# Minibinder variants against a bacterial TPM domain

The starting design is a 76-residue minibinder modelled against a bacterial TPM domain-containing protein.

Target sequence: MKPKFLYNYFTDDELLRISNKIKNAERQTSGEIAVSIREYRKILEKKKSLRELAEKEFLRLEINKTKQGTGVLIFLLLSDRQFYILADDNINKITGEKVWTEIKDIMQEKFVCGEFCKGILYGIDEIGKILVQHFPLRPDDTNEISNRVVIQK

Starting binder sequence: RVERAYIHKIIKSEASLAEARREAREAKERLRRIEERADELGTDITTEITVILEDDDGDDVNEYYFDDDGRLRRVR

All structures and binding outcomes here are computed, not measured. Target residues are always identified as such, and all others belong to the binder.

The binder's first strand pairs with a target strand, with Y6 and H8 making backbone hydrogen bonds to target V35, I37 and E39. Binder I34, R37, L41 and I45 lie against the target helix bearing D12, L15, L16 and S19. The binder's N-terminal loop sits beside acidic target E26 and E32, while its second and third strands reach target K42 and I43.

Each variant is built on and compared with the reference, the best design so far, which is initially the starting design.

## The helix, sheet and N-terminal loop

E23H with E63N is expected to weaken binding greatly. In the reference, helix residue E23 has no steady target contact, and E63 on the third strand only grazes target K42 and I43. The variant cannot be placed reliably on the target, and those sparse contacts do not explain so large a loss. Neither mutation is kept.

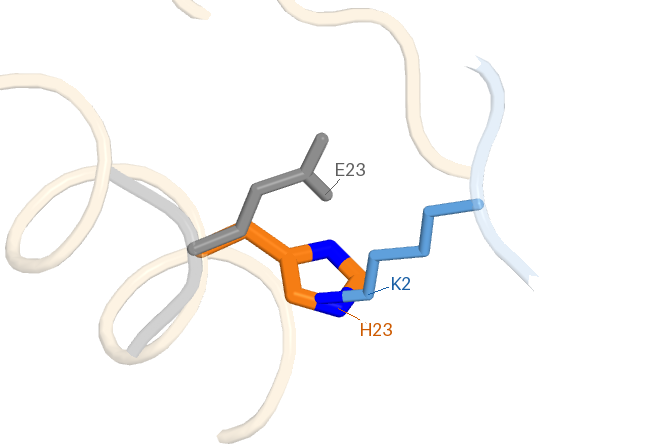
E23H near target K2, with the variant laid onto the earlier pose, the old side chain in gray, the new one in orange and the target residue in blue. Only one of the repeated predictions is pictured each time, with dashes for its possible hydrogen bonds; a bond that most other predictions lack is treated as absent in the text.

For K9R with I34L, the prediction against the target is favorable. On the first strand, R9 keeps the lysine's salt bridge to target E39 and also reaches target L6. On the helix, L34 still touches target D12 but trades target Y7 for L15 and L16. Better nonpolar packing at either site may account for the gain. This variant becomes the reference.

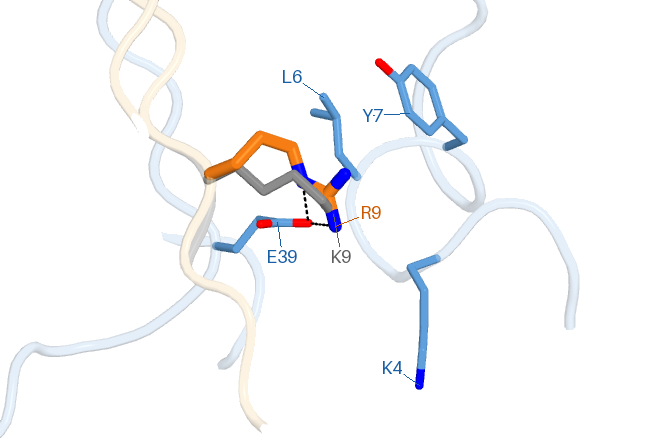
K9R with target K4, L6, Y7 and E39.

A note on E3I with R21E: the pair improves predicted affinity. Loop residue E3 has no lasting contact in the reference, whereas I3 rests against target L61, and I7 gains contact with target I37. Helix position 21 engages the target in neither form. The added hydrophobic contact is a plausible cause, though the mutations are not separated. Both carry forward.

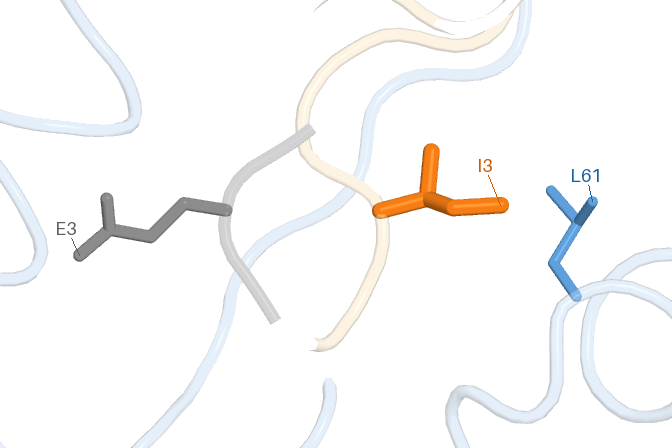
E3I beside target L61, with the old binder laid onto the new pose.

## The sheet along target E39 to I43

I10R with E63D is likely, relative to the reference, to be strongly detrimental to binding. First-strand I10 lies against target R38 and Y40. R10 keeps the backbone bond to target E39 and the contact with target Y40, but leaves target R38 for R41 and K42. The shorter D63 touches target I43 without the glutamate's hydrogen bond to its backbone. Losing that bond, or adding positive charge to a basic stretch, may be costly. The reference stands.

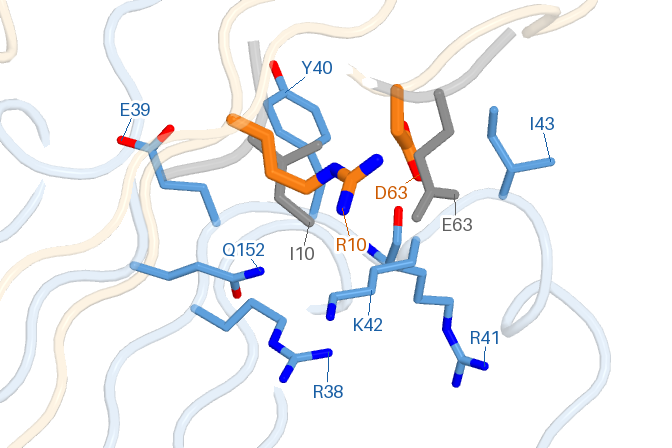
I10R and E63D with target R38, E39, Y40, R41, K42 and I43.

Against the target, the N62I and E63Q variant is predicted to perform worse than the reference. On the third strand, I62 loses the asparagine's faint contact with target I43. Q63 only brushes target K42 and lacks the bond to the target I43 backbone. Glutamine is about as long as glutamate, so charge may matter here, although N62I could contribute. Both are dropped.

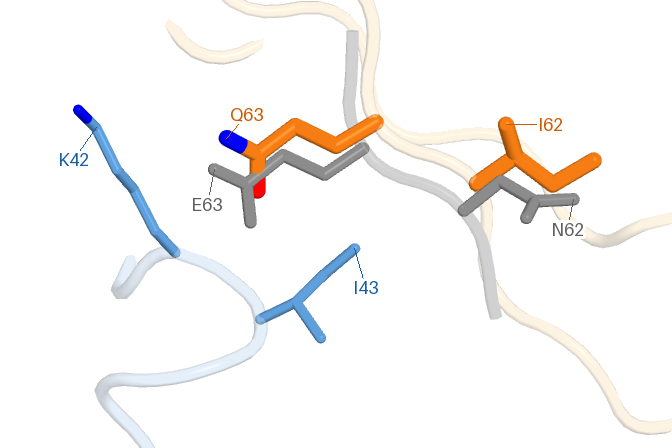
E63Q and N62I with target K42 and I43.

R9K with N62Q, compared with the reference, produces looser modelled binding. K9 retains the salt bridge to target E39 but gives up the arginine's packing against target L6 and Y7. Q62 loses the light touch on target I43. This fits the idea that arginine's broad, flat end offers more than charge, though position 62 changes too. R9 and N62 stay.

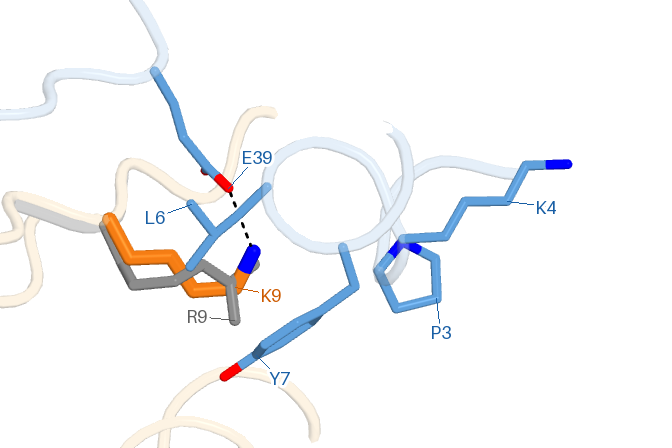
R9K with target P3, K4, L6, Y7 and E39.

## The helix end and the chain termini

L41Y with R76E is expected to leave binding about as it is. At the end of the helix, tyrosine rests on target L16 just as leucine does, so the ring seems to add little. C-terminal position 76 has no steady contact with either charge. Neither mutation is adopted.

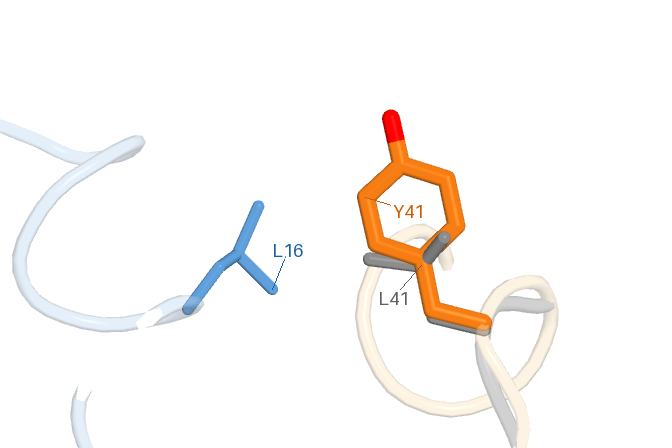
L41Y beside target L16.

For R1G with R4M, the predicted effect on binding is negligible. G1 loses the salt bridges to target E26 and E32. M4 also loses one to target E26, but preserves packing against target I22 and K23 and backbone pairing with target V35. These particular salt bridges appear dispensable, perhaps because they are exposed to water. The reference keeps both arginines.

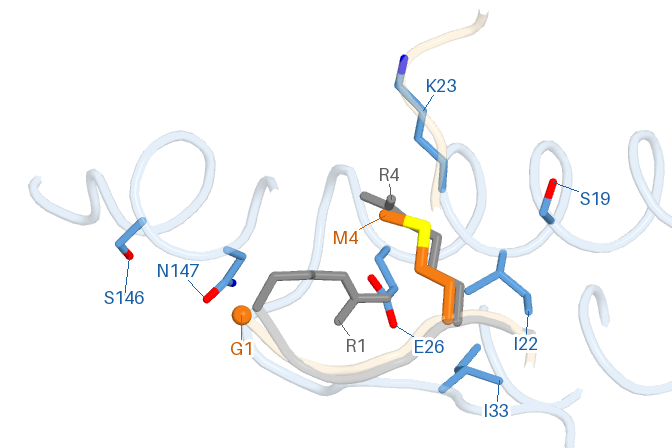
R4M and R1G with target S19, I22, K23, E26 and I33.

A note on V2R, D44T and Y65E: together they improve predicted affinity. Loop residue V2 lies against target E32 and I63, while R2 forms salt bridges with target E26 and E32. On the third strand, E65 pairs with target K42, where the tyrosine has no steady partner. Second-strand T44 keeps the aspartate's backbone bond to target S19. Complementary charge at either site could explain the gain, and all three mutations enter the reference.

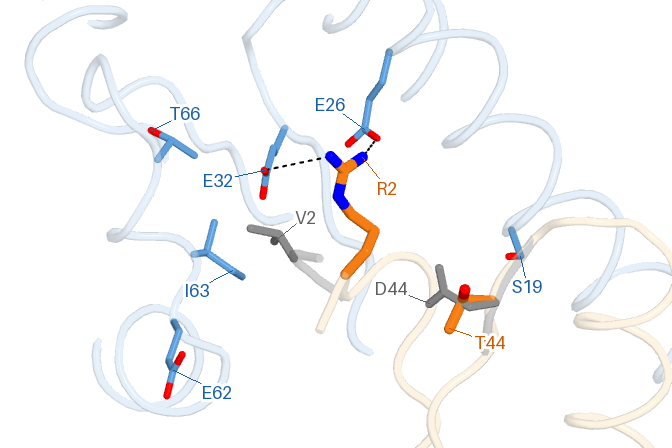
V2R and D44T with target S19, E26, E32 and I63.

## The outer strands and neighboring loop

N62G with E63L is likely to be detrimental to binding relative to the reference. Neither new residue holds a target contact. Leucine cannot accept the hydrogen bond that E63 takes from the target I43 backbone, and the bridge from E65 to target K42 also disappears. Glycine may loosen the strand as well. The variant is set aside.

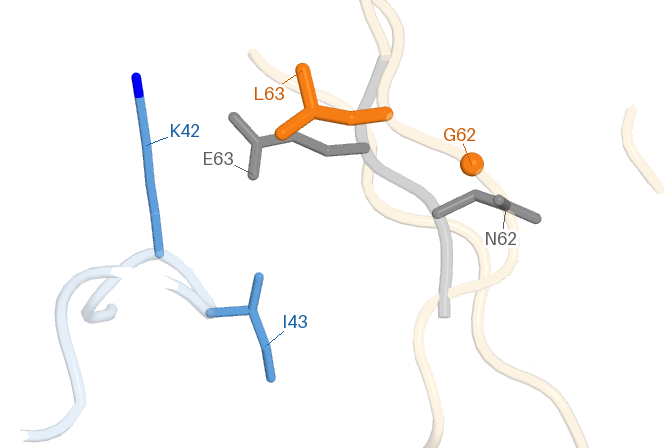
E63L and N62G with target K42 and I43.

Against the target, the R2A and Y6T variant is computed to perform worse than the reference. A2 forfeits the salt bridges to target E26 and E32. T6 maintains strand pairing and contact with target S36, but lacks the tyrosine's packing against target R60 and L61 and its hydrogen bond to target R60. Threonine is probably too short to reach them. Either mutation could be responsible, and neither is kept.

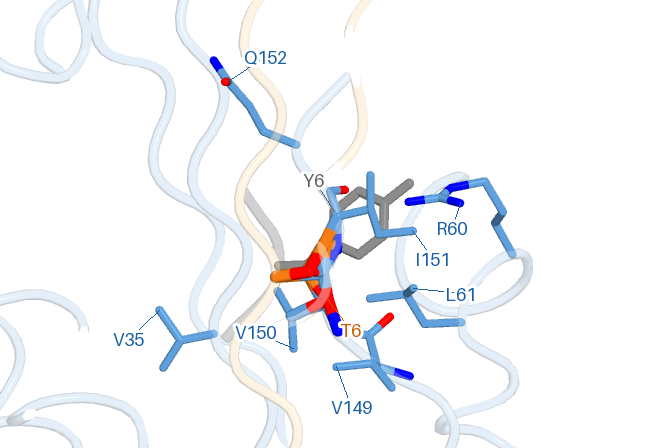
Y6T with target V35, R60 and L61.

R2A with I10S produces looser predicted binding than the reference. Alanine again removes the salt bridges at position 2. S10 keeps the backbone bond to target E39 and still touches target Y40, but no longer covers target R38. Lost nonpolar bulk may add to any cost of R2A. The reference is unchanged.

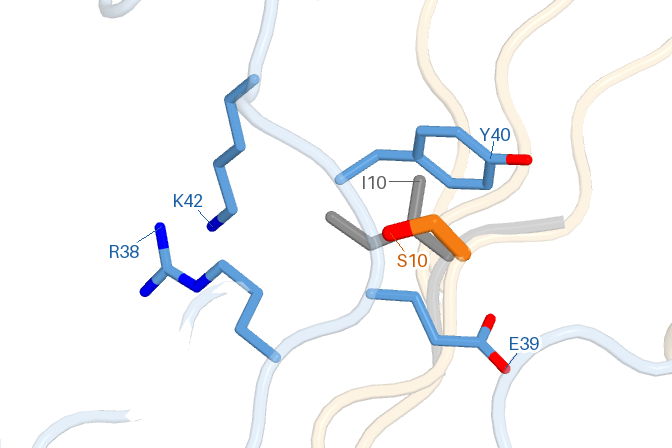
I10S with target R38, E39, Y40 and K42.

R9V, K12M and E54Q together are expected to weaken binding. V9 touches target E39 without a salt bridge and falls short of target L6. Second-strand Q54 loses the glutamate's bridge to target K2, while first-strand M12 leans on target Y40 as the lysine does. The lost charge pairs are a plausible explanation. None of the three carries forward.

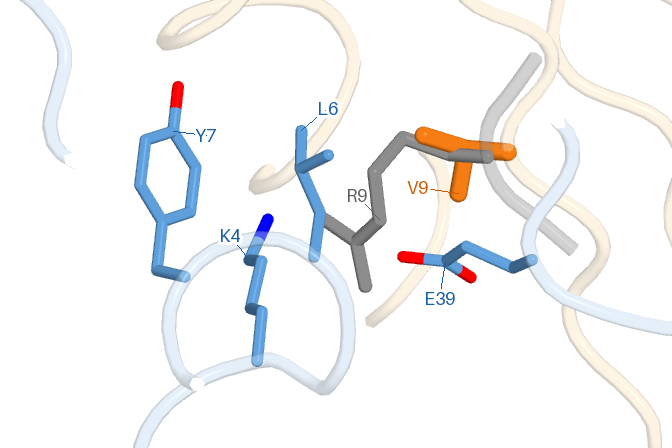
R9V with target K4, L6, Y7 and E39.

For R2Y with R4F, the prediction against the target is unfavorable. Y2 finds nothing to replace the bridges to target E26 and E32. F4 keeps backbone pairing with target V35 but loses the packing against target I22 and K23 that both arginine and methionine provide. Flexible side chains may suit this loop better than rings. Both arginines stay.

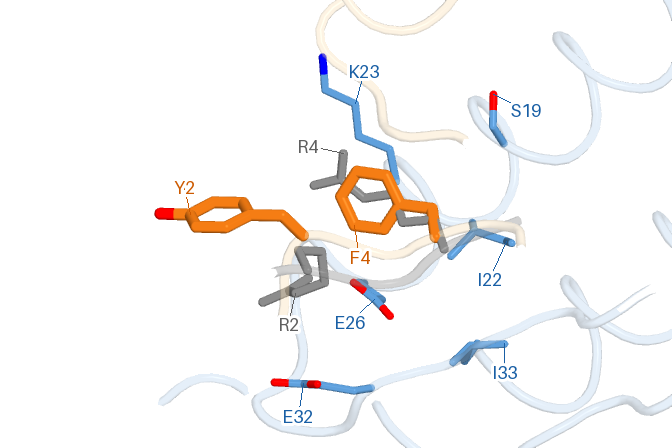
R4F and R2Y with target I22, K23, E26 and E32.

A note on H8F with R76F: predicted affinity stays about the same. F8 preserves the histidine's strand pairing and contact with target R38, and adds target E57, R60 and L61. F76 touches target I43 as well as L44. Meanwhile R2 loses its salt bridges and R1 takes up target E26. Gains and losses may cancel, but the contacts do not settle this. The reference is retained.

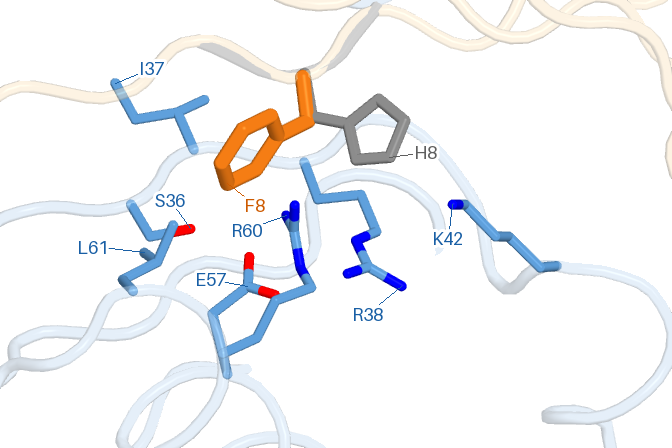
H8F with target I37, R38, E57, R60 and L61.

Y6I with I10S is likely, relative to the reference, to be highly detrimental to binding. No dependable pose emerges, so the new contacts are unknown. The replaced side chains cover target S36, R60 and L61 from position 6, and target R38 and Y40 from position 10. I10S costs less when paired with R2A, which suggests that Y6I, or disturbing both strand positions at once, is especially damaging. Neither mutation is kept.

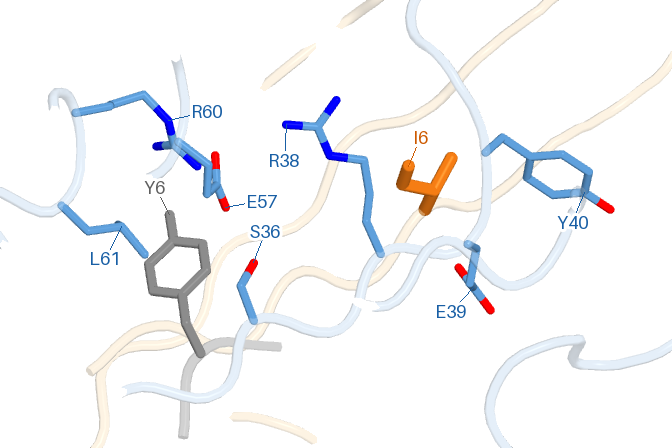
Y6I near target S36, R38, R60 and L61, with the variant laid onto the earlier pose.

## The whole interface

The best design overall carries V2R, E3I, K9R, R21E, I34L, D44T and Y65E. It is predicted to bind far better than the start, with a confidently modelled interface.

Final binder sequence: RRIRAYIHRIIKSEASLAEAEREAREAKERLRRLEERADELGTTITTEITVILEDDDGDDVNEYEFDDDGRLRRVR

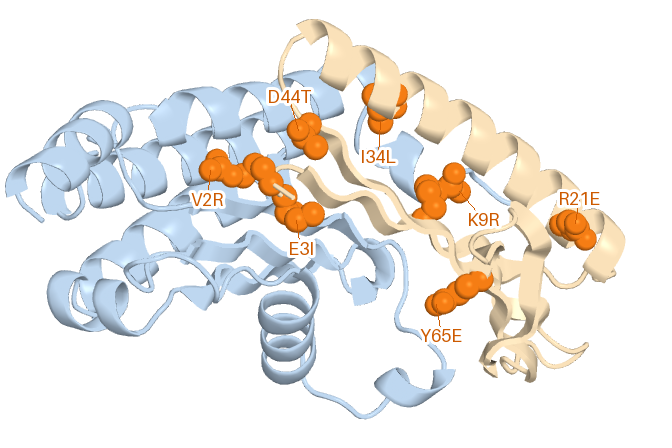
The final complex, with the target pale blue, the binder pale orange and side chains that differ from the start as orange spheres.

Every variant combines mutations, so preferences at single positions remain inferences. The predictions favor a first strand paired with target V35, I37 and E39. Along it, they favor tyrosine at 6 to reach target R60 and L61, arginine at 9 to span target E39 and L6, and isoleucine at 10 against target R38 and Y40. Nonpolar I7, L34, L41 and I45 cover the patch around target L6, L15 and L16.

At the edges, the predictions favor glutamates at 63 and 65 near target K42 and I43, and a long, flexible side chain at 4. They also favor arginine at 2 near target E26 and E32, although individual salt bridges there can be lost without a clear penalty. Isoleucine at 3 accompanies a gain, but its contact with target L61 does not persist in the final model.

The predictions disfavor variants that shrink 6 or 9, make 10 polar or charged, replace E63 or N62, or put rings at both 2 and 4. Variants with larger aromatic or more hydrophobic side chains at 8, 41 and 76 show no predicted advantage, even where they touch more of the target.